Researcher: The target is a RelE/ParE family toxin of a type II toxin-antitoxin system from Haliscomenobacteraceae: MPTRHILITPAAQAGLTQARDYLNERRDGLGDEFINDFLDVVNPLLSFPDLYPPVRGKIRRGIVNRFRYIFTYIVQDDAIVIARVIHGRTNTEYY

The starting antibody Fv, numbered sequentially along its heavy (H:) and light (L:) chains, is: VH: QVQLQQSGPELVKPGASVKISCKASGYTFLAIGFSWVKQRPGEGPEWIGRIEPENGKTSSTGKFKDKATLTADKSSNTAYIHLSSLTSEDSAVYFCARETFGLTSDYWGQGTTLTVSS VL: DIQMTQSPASLSASVGEAVTITCRLSENTSNFRAWYQQKQGKSPQLLVYRTSQLAEGVPSRFSGSGSGTQFSLKINSLQPEDFGTYYCQHSGYSGYTFGGGTKLEIK

Modeller: All structures and binding effects here are computed, not measured, and may be mistaken.

Researcher: L:R50, in CDR-L2, hydrogen-bonds to the target's N36, including its backbone, rests against L39 and forms a salt bridge with D40. Verdict on L:R50V?

Modeller: Strongly detrimental, by prediction. No reliable pose emerges. Valine is short and uncharged, so it presumably replaces neither the hydrogen bonds nor the salt bridge.

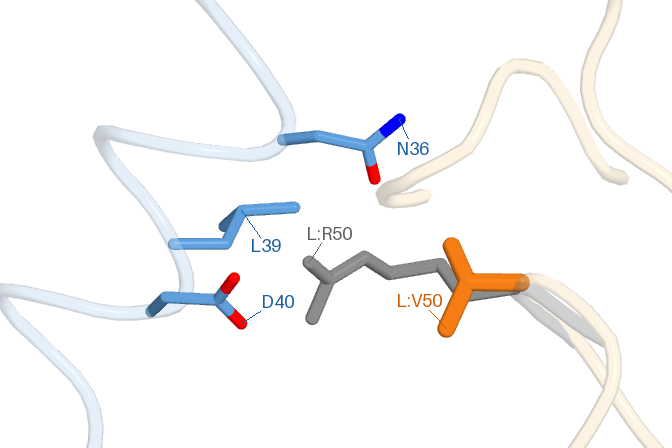
L:R50V overlaid on the earlier pose near N36, L39 and D40, with the old side chain gray, the new one orange and target residues blue. Here and below, any dashes link polar atoms that lie close in one sampled model; the text counts only contacts that most of the models share.

Researcher: H:F29, in CDR-H1, lies against I6 on a target strand. Predict the consequence of H:F29Y for engagement.

Modeller: Probably much stronger engagement, making this the best design so far. The tyrosine lies against the target's histidine H5 instead, while H:E54 gains contact with Q13 and H:F101 with T17. A ring with a polar tip may suit this spot, though the contacts don't fully explain so large a gain.

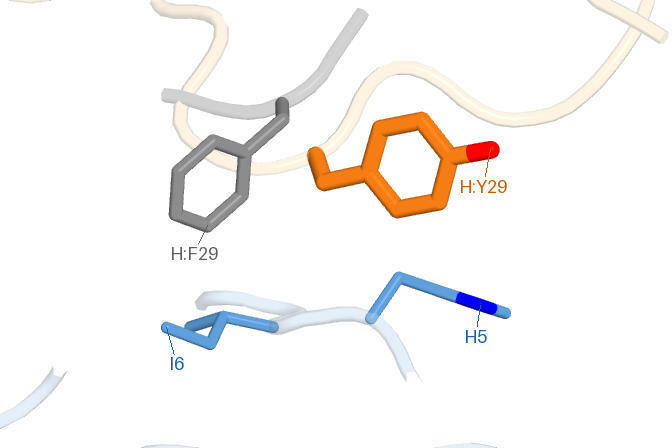
H:F29Y with target residues H5 and I6.

Researcher: With H:Y29 kept, H:E54 in CDR-H2 touches Q13, L:R50 holds N36, L39 and D40, and L:G92 in CDR-L3 grazes D32. Is binding better after H:E54K+L:R50Q+L:G92Y, or not?

Modeller: Not. It's predicted to be far worse, with no dependable pose. Glutamine can hydrogen-bond but lacks the charge to pair with D40. That is a plausible cause, though the charge reversal at H:54 or the bulk at L:92 could also contribute.

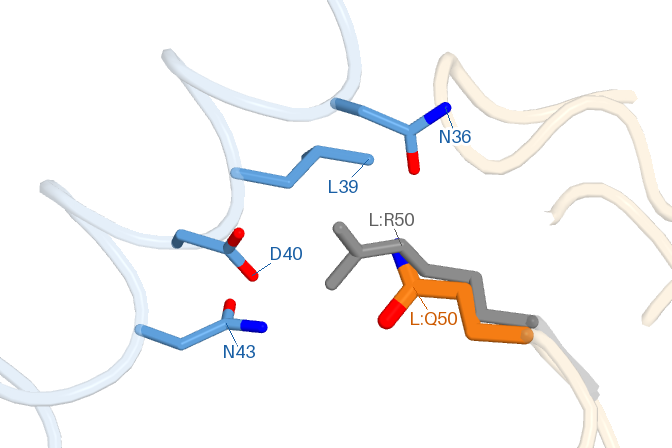
L:R50Q overlaid on the earlier pose near N36, L39, D40 and N43.

Researcher: L:G92 only brushes D32, and nearby L:S94 has no lasting target contact. Does L:G92N+L:S94K make a better or a worse binder?

Modeller: Neither; the prediction stays comparable, and the changes aren't kept. The lysine forms a salt bridge with D28, while the asparagine still only brushes D32. An exposed ion pair may gain little over leaving both charges in water.

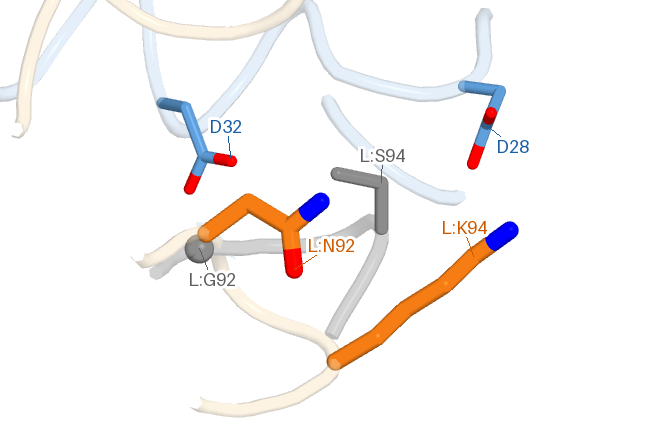
L:G92N+L:S94K with D28 and D32.

Researcher: Back to L:R50 and its contacts with N36, L39 and D40. Verdict on L:R50Y?

Modeller: Very detrimental in the prediction, which finds no convincing placement. Tyrosine offers size and a hydroxyl, but the site probably needs arginine's positive charge and its ability to donate several hydrogen bonds.

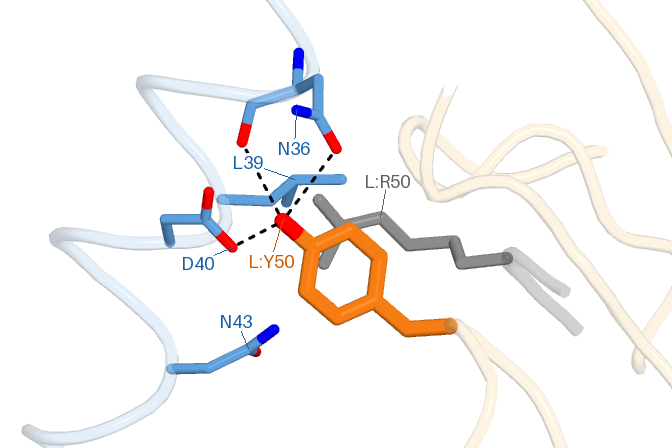
L:R50Y with N36, L39, D40 and N43.

Researcher: H:Y29 sits against the target's H5, and H:E52 in CDR-H2 forms a salt bridge with R20. What does H:Y29S+H:E52Y do to engagement?

Modeller: Probably weakens it greatly. The serine hardly reaches I6 and L7, and H:Y52 offers R20 a hydrogen bond in place of the salt bridge. The H:E54 contact with Q13 and the H:F101 contact with T17 also disappear. Losing the ring, the charge or both could be responsible.

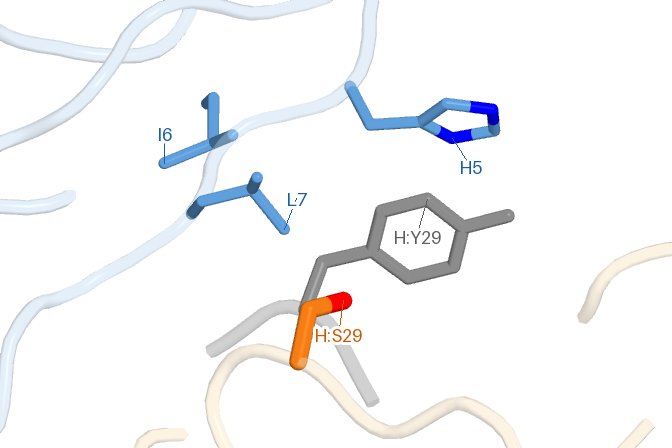
H:Y29S with target residues H5, I6 and L7.

Researcher: L:F32, in CDR-L1, nestles against the target's D32, I35 and N36. L:Y93, in CDR-L3, touches N24, D28 and G29, hydrogen-bonding to D28 and, through backbone, to D32. Is binding better after L:F32Y+L:Y93Q?

Modeller: No, it's computed to be much worse. L:Y32 hydrogen-bonds to the backbone of D32 but loses I35, and L:Q93 only skims N24, D28 and D32. The new bond seemingly cannot repay the lost packing, though neither change is isolated.

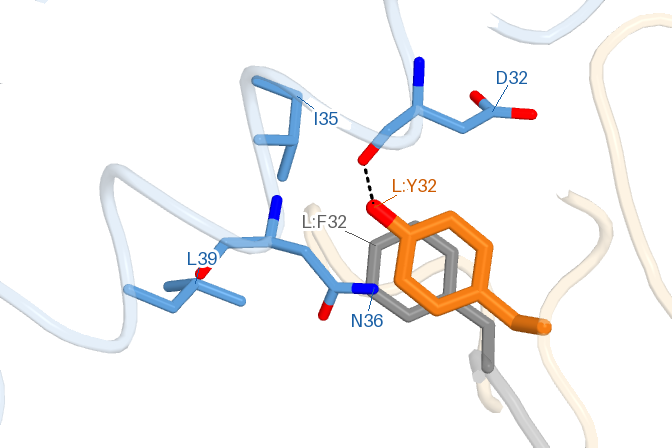
L:F32Y with the target's D32, I35, N36 and L39.

Researcher: L:S30, in CDR-L1, touches D32, while L:R50 holds N36, L39 and D40, and L:Y93 lies along N24, D28 and G29. Would L:S30R+L:R50Y+L:Y93K give a better or a worse binder?

Modeller: A far worse predicted binder, in a shifted pose. L:R30 forms salt bridges with D37 and D40 but approaches the like-charged R66. L:Y50 hydrogen-bonds to D40 and touches N43, and L:K93 finds no stable partner. An arginine elsewhere apparently doesn't make up for what is removed.

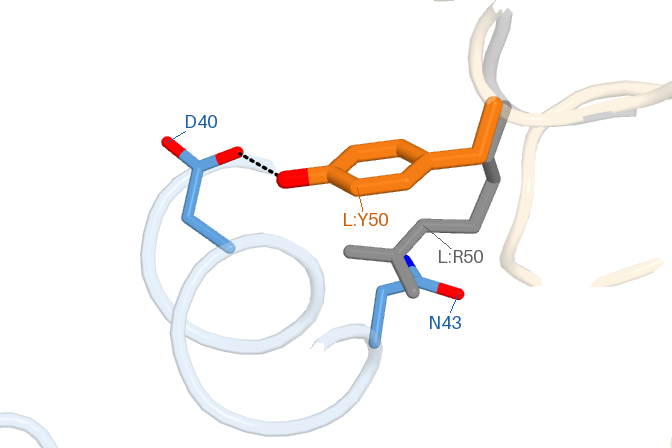
L:R50Y with D40 and N43, the old binder overlaid on the new pose.

Researcher: L:F32 has its ring against D32, I35 and N36. Verdict on L:F32Q alone?

Modeller: Detrimental, as modelled. Glutamine hydrogen-bonds to N36 but gives up the ring's packing, and L:R50 loses a hydrogen bond to that same residue. This patch of helix seems to prefer a broad nonpolar face to another polar partner.

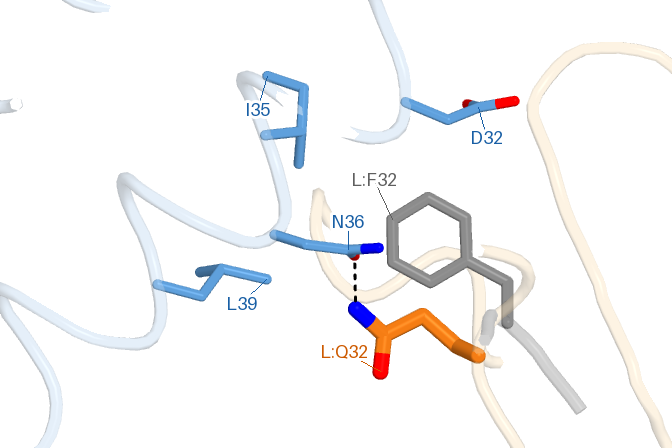
L:F32Q with the target's D32, I35, N36 and L39.

Researcher: H:E52 pairs with R20, H:E54 touches Q13, and L:S30 touches D32. Predict engagement after H:E52D+H:E54D+L:S30N.

Modeller: Probably far weaker, without a trustworthy pose. Aspartate keeps the charge but is one carbon shorter, so H:D52 might fall short of R20. With three simultaneous changes, that remains a guess.

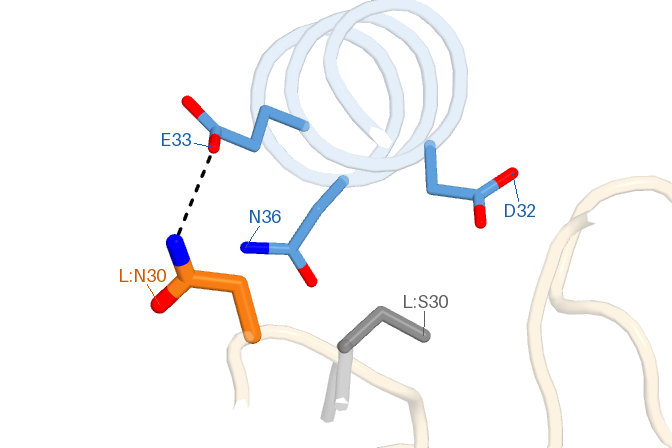
L:S30N with D32, E33 and N36.

Researcher: H:I32, in CDR-H1, grazes Q13 and R20, H:E54 rests on Q13, and L:G92 grazes D32. Does H:I32T+H:E54D+L:G92A improve binding, or not?

Modeller: Not better; it's predicted to be about unchanged, so the best design so far stands. H:D54 hydrogen-bonds to Q13, while the threonine and alanine stay marginal. Aspartate therefore looks tolerable at H:54, which points suspicion at the previous design's other changes.

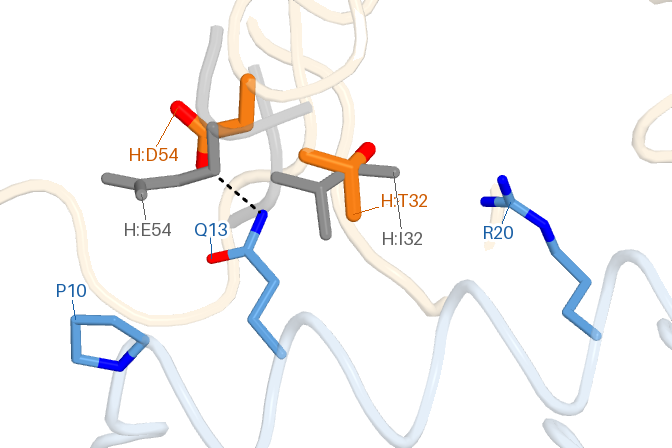
H:I32T+H:E54D with P10, Q13 and R20.

Researcher: H:L30, in CDR-H1, lies against I6, I8 and L39, and L:R50 engages N36, L39 and D40. Better or worse with H:L30V+L:R50Y?

Modeller: Much worse, by prediction, and no pose is credible. L:R50Y does this on its own, so we learn little about valine at H:30.

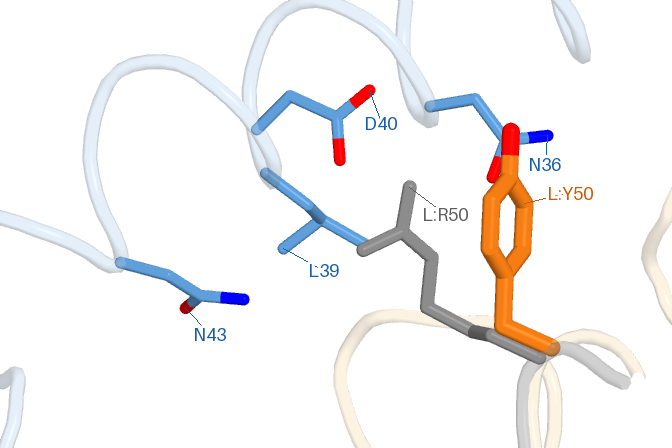
L:R50Y overlaid on the earlier pose near N36, L39, D40 and N43.

Researcher: H:F101, in CDR-H3, sits among I8, Q13, L16, T17 and I35. Verdict on H:F101W?

Modeller: Neutral in the prediction, and not adopted here. Tryptophan hydrogen-bonds to Q13 and reaches R20, but loses I8, while H:E54 lets go of Q13. The site seems to accommodate a larger ring, with gains and losses roughly cancelling.

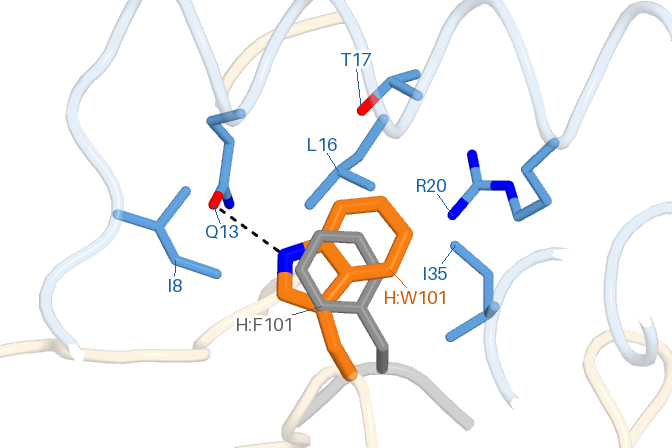
H:F101W with I8, Q13, L16, T17, R20 and I35.

Researcher: H:E52 pairs with R20, H:F101 occupies that largely nonpolar site, and L:N31 in CDR-L1 just brushes N36. What follows for engagement from H:E52G+H:F101Y+L:N31Q?

Modeller: Probably much weaker engagement; the complex can't be placed with confidence. Glycine removes the acid facing R20, and tyrosine might bury a hydroxyl without a partner. Every design that replaces H:E52 fares badly, but always alongside other changes.

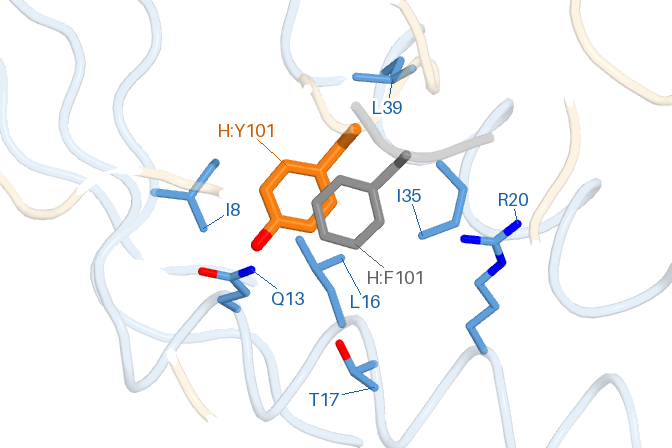
H:F101Y with I8, Q13, L16, T17, R20, I35 and L39.

Researcher: H:L30 contacts I6, I8 and L39, while H:L103 in CDR-H3 has no consistent partner on the target. Is binding better after H:L30S+H:L103Y, or not?

Modeller: Better, yes, as predicted, and this becomes the best design so far. The serine hydrogen-bonds to the backbone of I6 and I8 and still touches I8. The tyrosine reaches D32, lying against it and hydrogen-bonding to it. Both hydroxyls plausibly help, one at the strand and one at the helix, but their shares can't be separated.

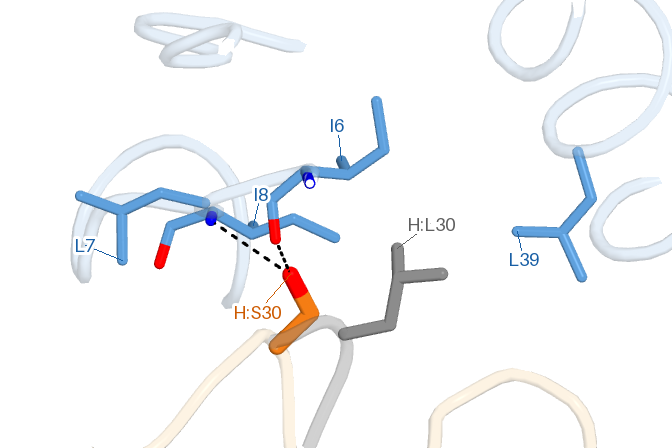
H:L30S with I6, L7, I8 and L39.

Researcher: In that design, H:S30 bonds to the backbone of I6 and I8, and L:S30 has no persistent contact. Does H:S30M+L:S30N make it a better or a worse binder?

Modeller: Neither; predicted binding is similar, so both serines stay. Methionine trades the hydrogen bonds for packing against I6 and I8, the asparagine hydrogen-bonds to E33, and H:Y103 switches from D32 to R20. The strand may accept either kind of contact, unless the other shifts mask a loss.

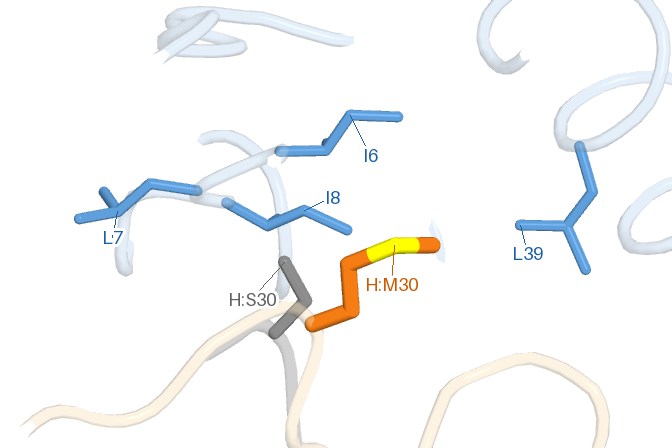
H:S30M with I6, L7, I8 and L39.

Researcher: H:Y29 touches the target's H5, L:F32 covers D32, I35 and N36, and L:Y93 now rests on R20, with a backbone hydrogen bond to D32. Verdict on H:Y29F+L:F32L+L:Y93F?

Modeller: Predicted to be highly detrimental, leaving no reliable pose. The changes look conservative, but they remove two hydroxyls and an aromatic ring. Reverting H:29 undoes a large modelled gain and is a likely contributor, though the other two may add to it.

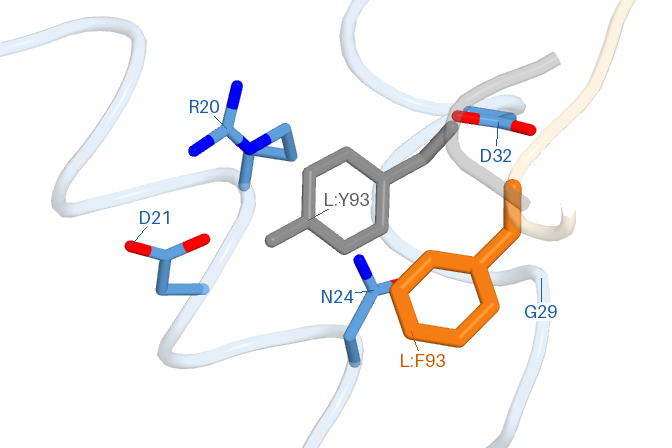
L:Y93F overlaid on the earlier pose near R20, D21, N24, G29 and D32.

Researcher: H:E54 touches Q13, H:F101 contacts I8, Q13, L16 and T17, and its neighbour H:G102 grazes L39. Predict the consequence of H:E54D+H:F101W+H:G102S.

Modeller: Probably stronger engagement, and all three are kept. Aspartate and tryptophan both hydrogen-bond to Q13, and the larger ring adds I35 while retaining I8. The serine still only grazes L39. The first two changes appeared in neutral designs earlier, so the gain may depend on their combination, on the changes adopted since, or on serine steadying the loop.

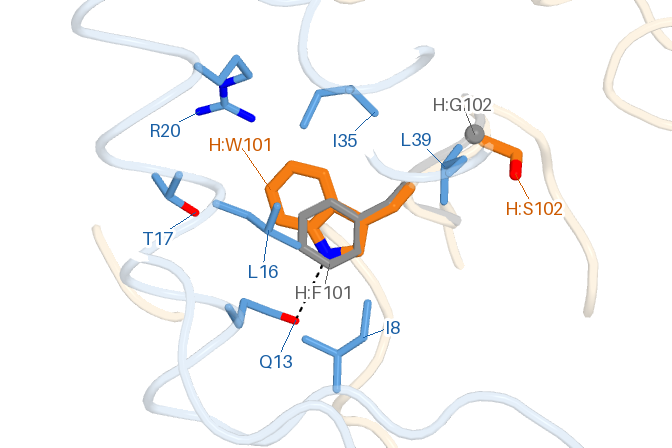
H:F101W+H:G102S with I8, Q13, L16, T17, R20, I35 and L39.

Researcher: Which design is best overall?

Modeller: That one, carrying H:F29Y+H:L30S+H:E54D+H:F101W+H:G102S+H:L103Y. It has a confidently modelled interface and is predicted to bind far better than the start: VH: QVQLQQSGPELVKPGASVKISCKASGYTYSAIGFSWVKQRPGEGPEWIGRIEPDNGKTSSTGKFKDKATLTADKSSNTAYIHLSSLTSEDSAVYFCARETWSYTSDYWGQGTTLTVSS VL: DIQMTQSPASLSASVGEAVTITCRLSENTSNFRAWYQQKQGKSPQLLVYRTSQLAEGVPSRFSGSGSGTQFSLKINSLQPEDFGTYYCQHSGYSGYTFGGGTKLEIK

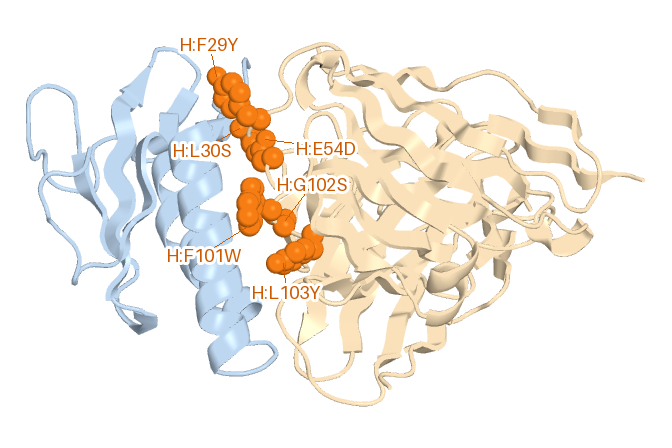
The whole final complex, with the target pale blue, the binder pale orange and side chains that differ from the start as orange spheres.

Researcher: What does this target want from a binder?

Modeller: The predictions favor aromatic rings on its nonpolar patches, flanked by matched charges and hydrogen bonds. The clearest preference is arginine at L:50, serving N36, L39 and D40. Beside it, L:32 does best with phenylalanine against I35. H:101 suits a large ring, phenylalanine or tryptophan, among I8, Q13, L16, T17 and I35.

Along the strand, H:Y27 covers L7, and tyrosine is favored at H:29, where it ends up against T9 and P10. H:30 seems more permissive, with serine bonding to the backbone of I8. On the helices, the favored arrangement has H:D54 bonding to Q13, H:E52 pairing with R20, H:K57 pairing with D21, and tyrosines at H:103 and L:93 meeting D32 and R20, although none of these is changed in isolation.

The predictions argue against replacing L:R50 or exchanging the L:F32 ring for a polar side chain, and less directly against disturbing H:E52 or L:Y93. They also advise against counting on an extra peripheral salt bridge, since the one to D28 comes with no computed gain.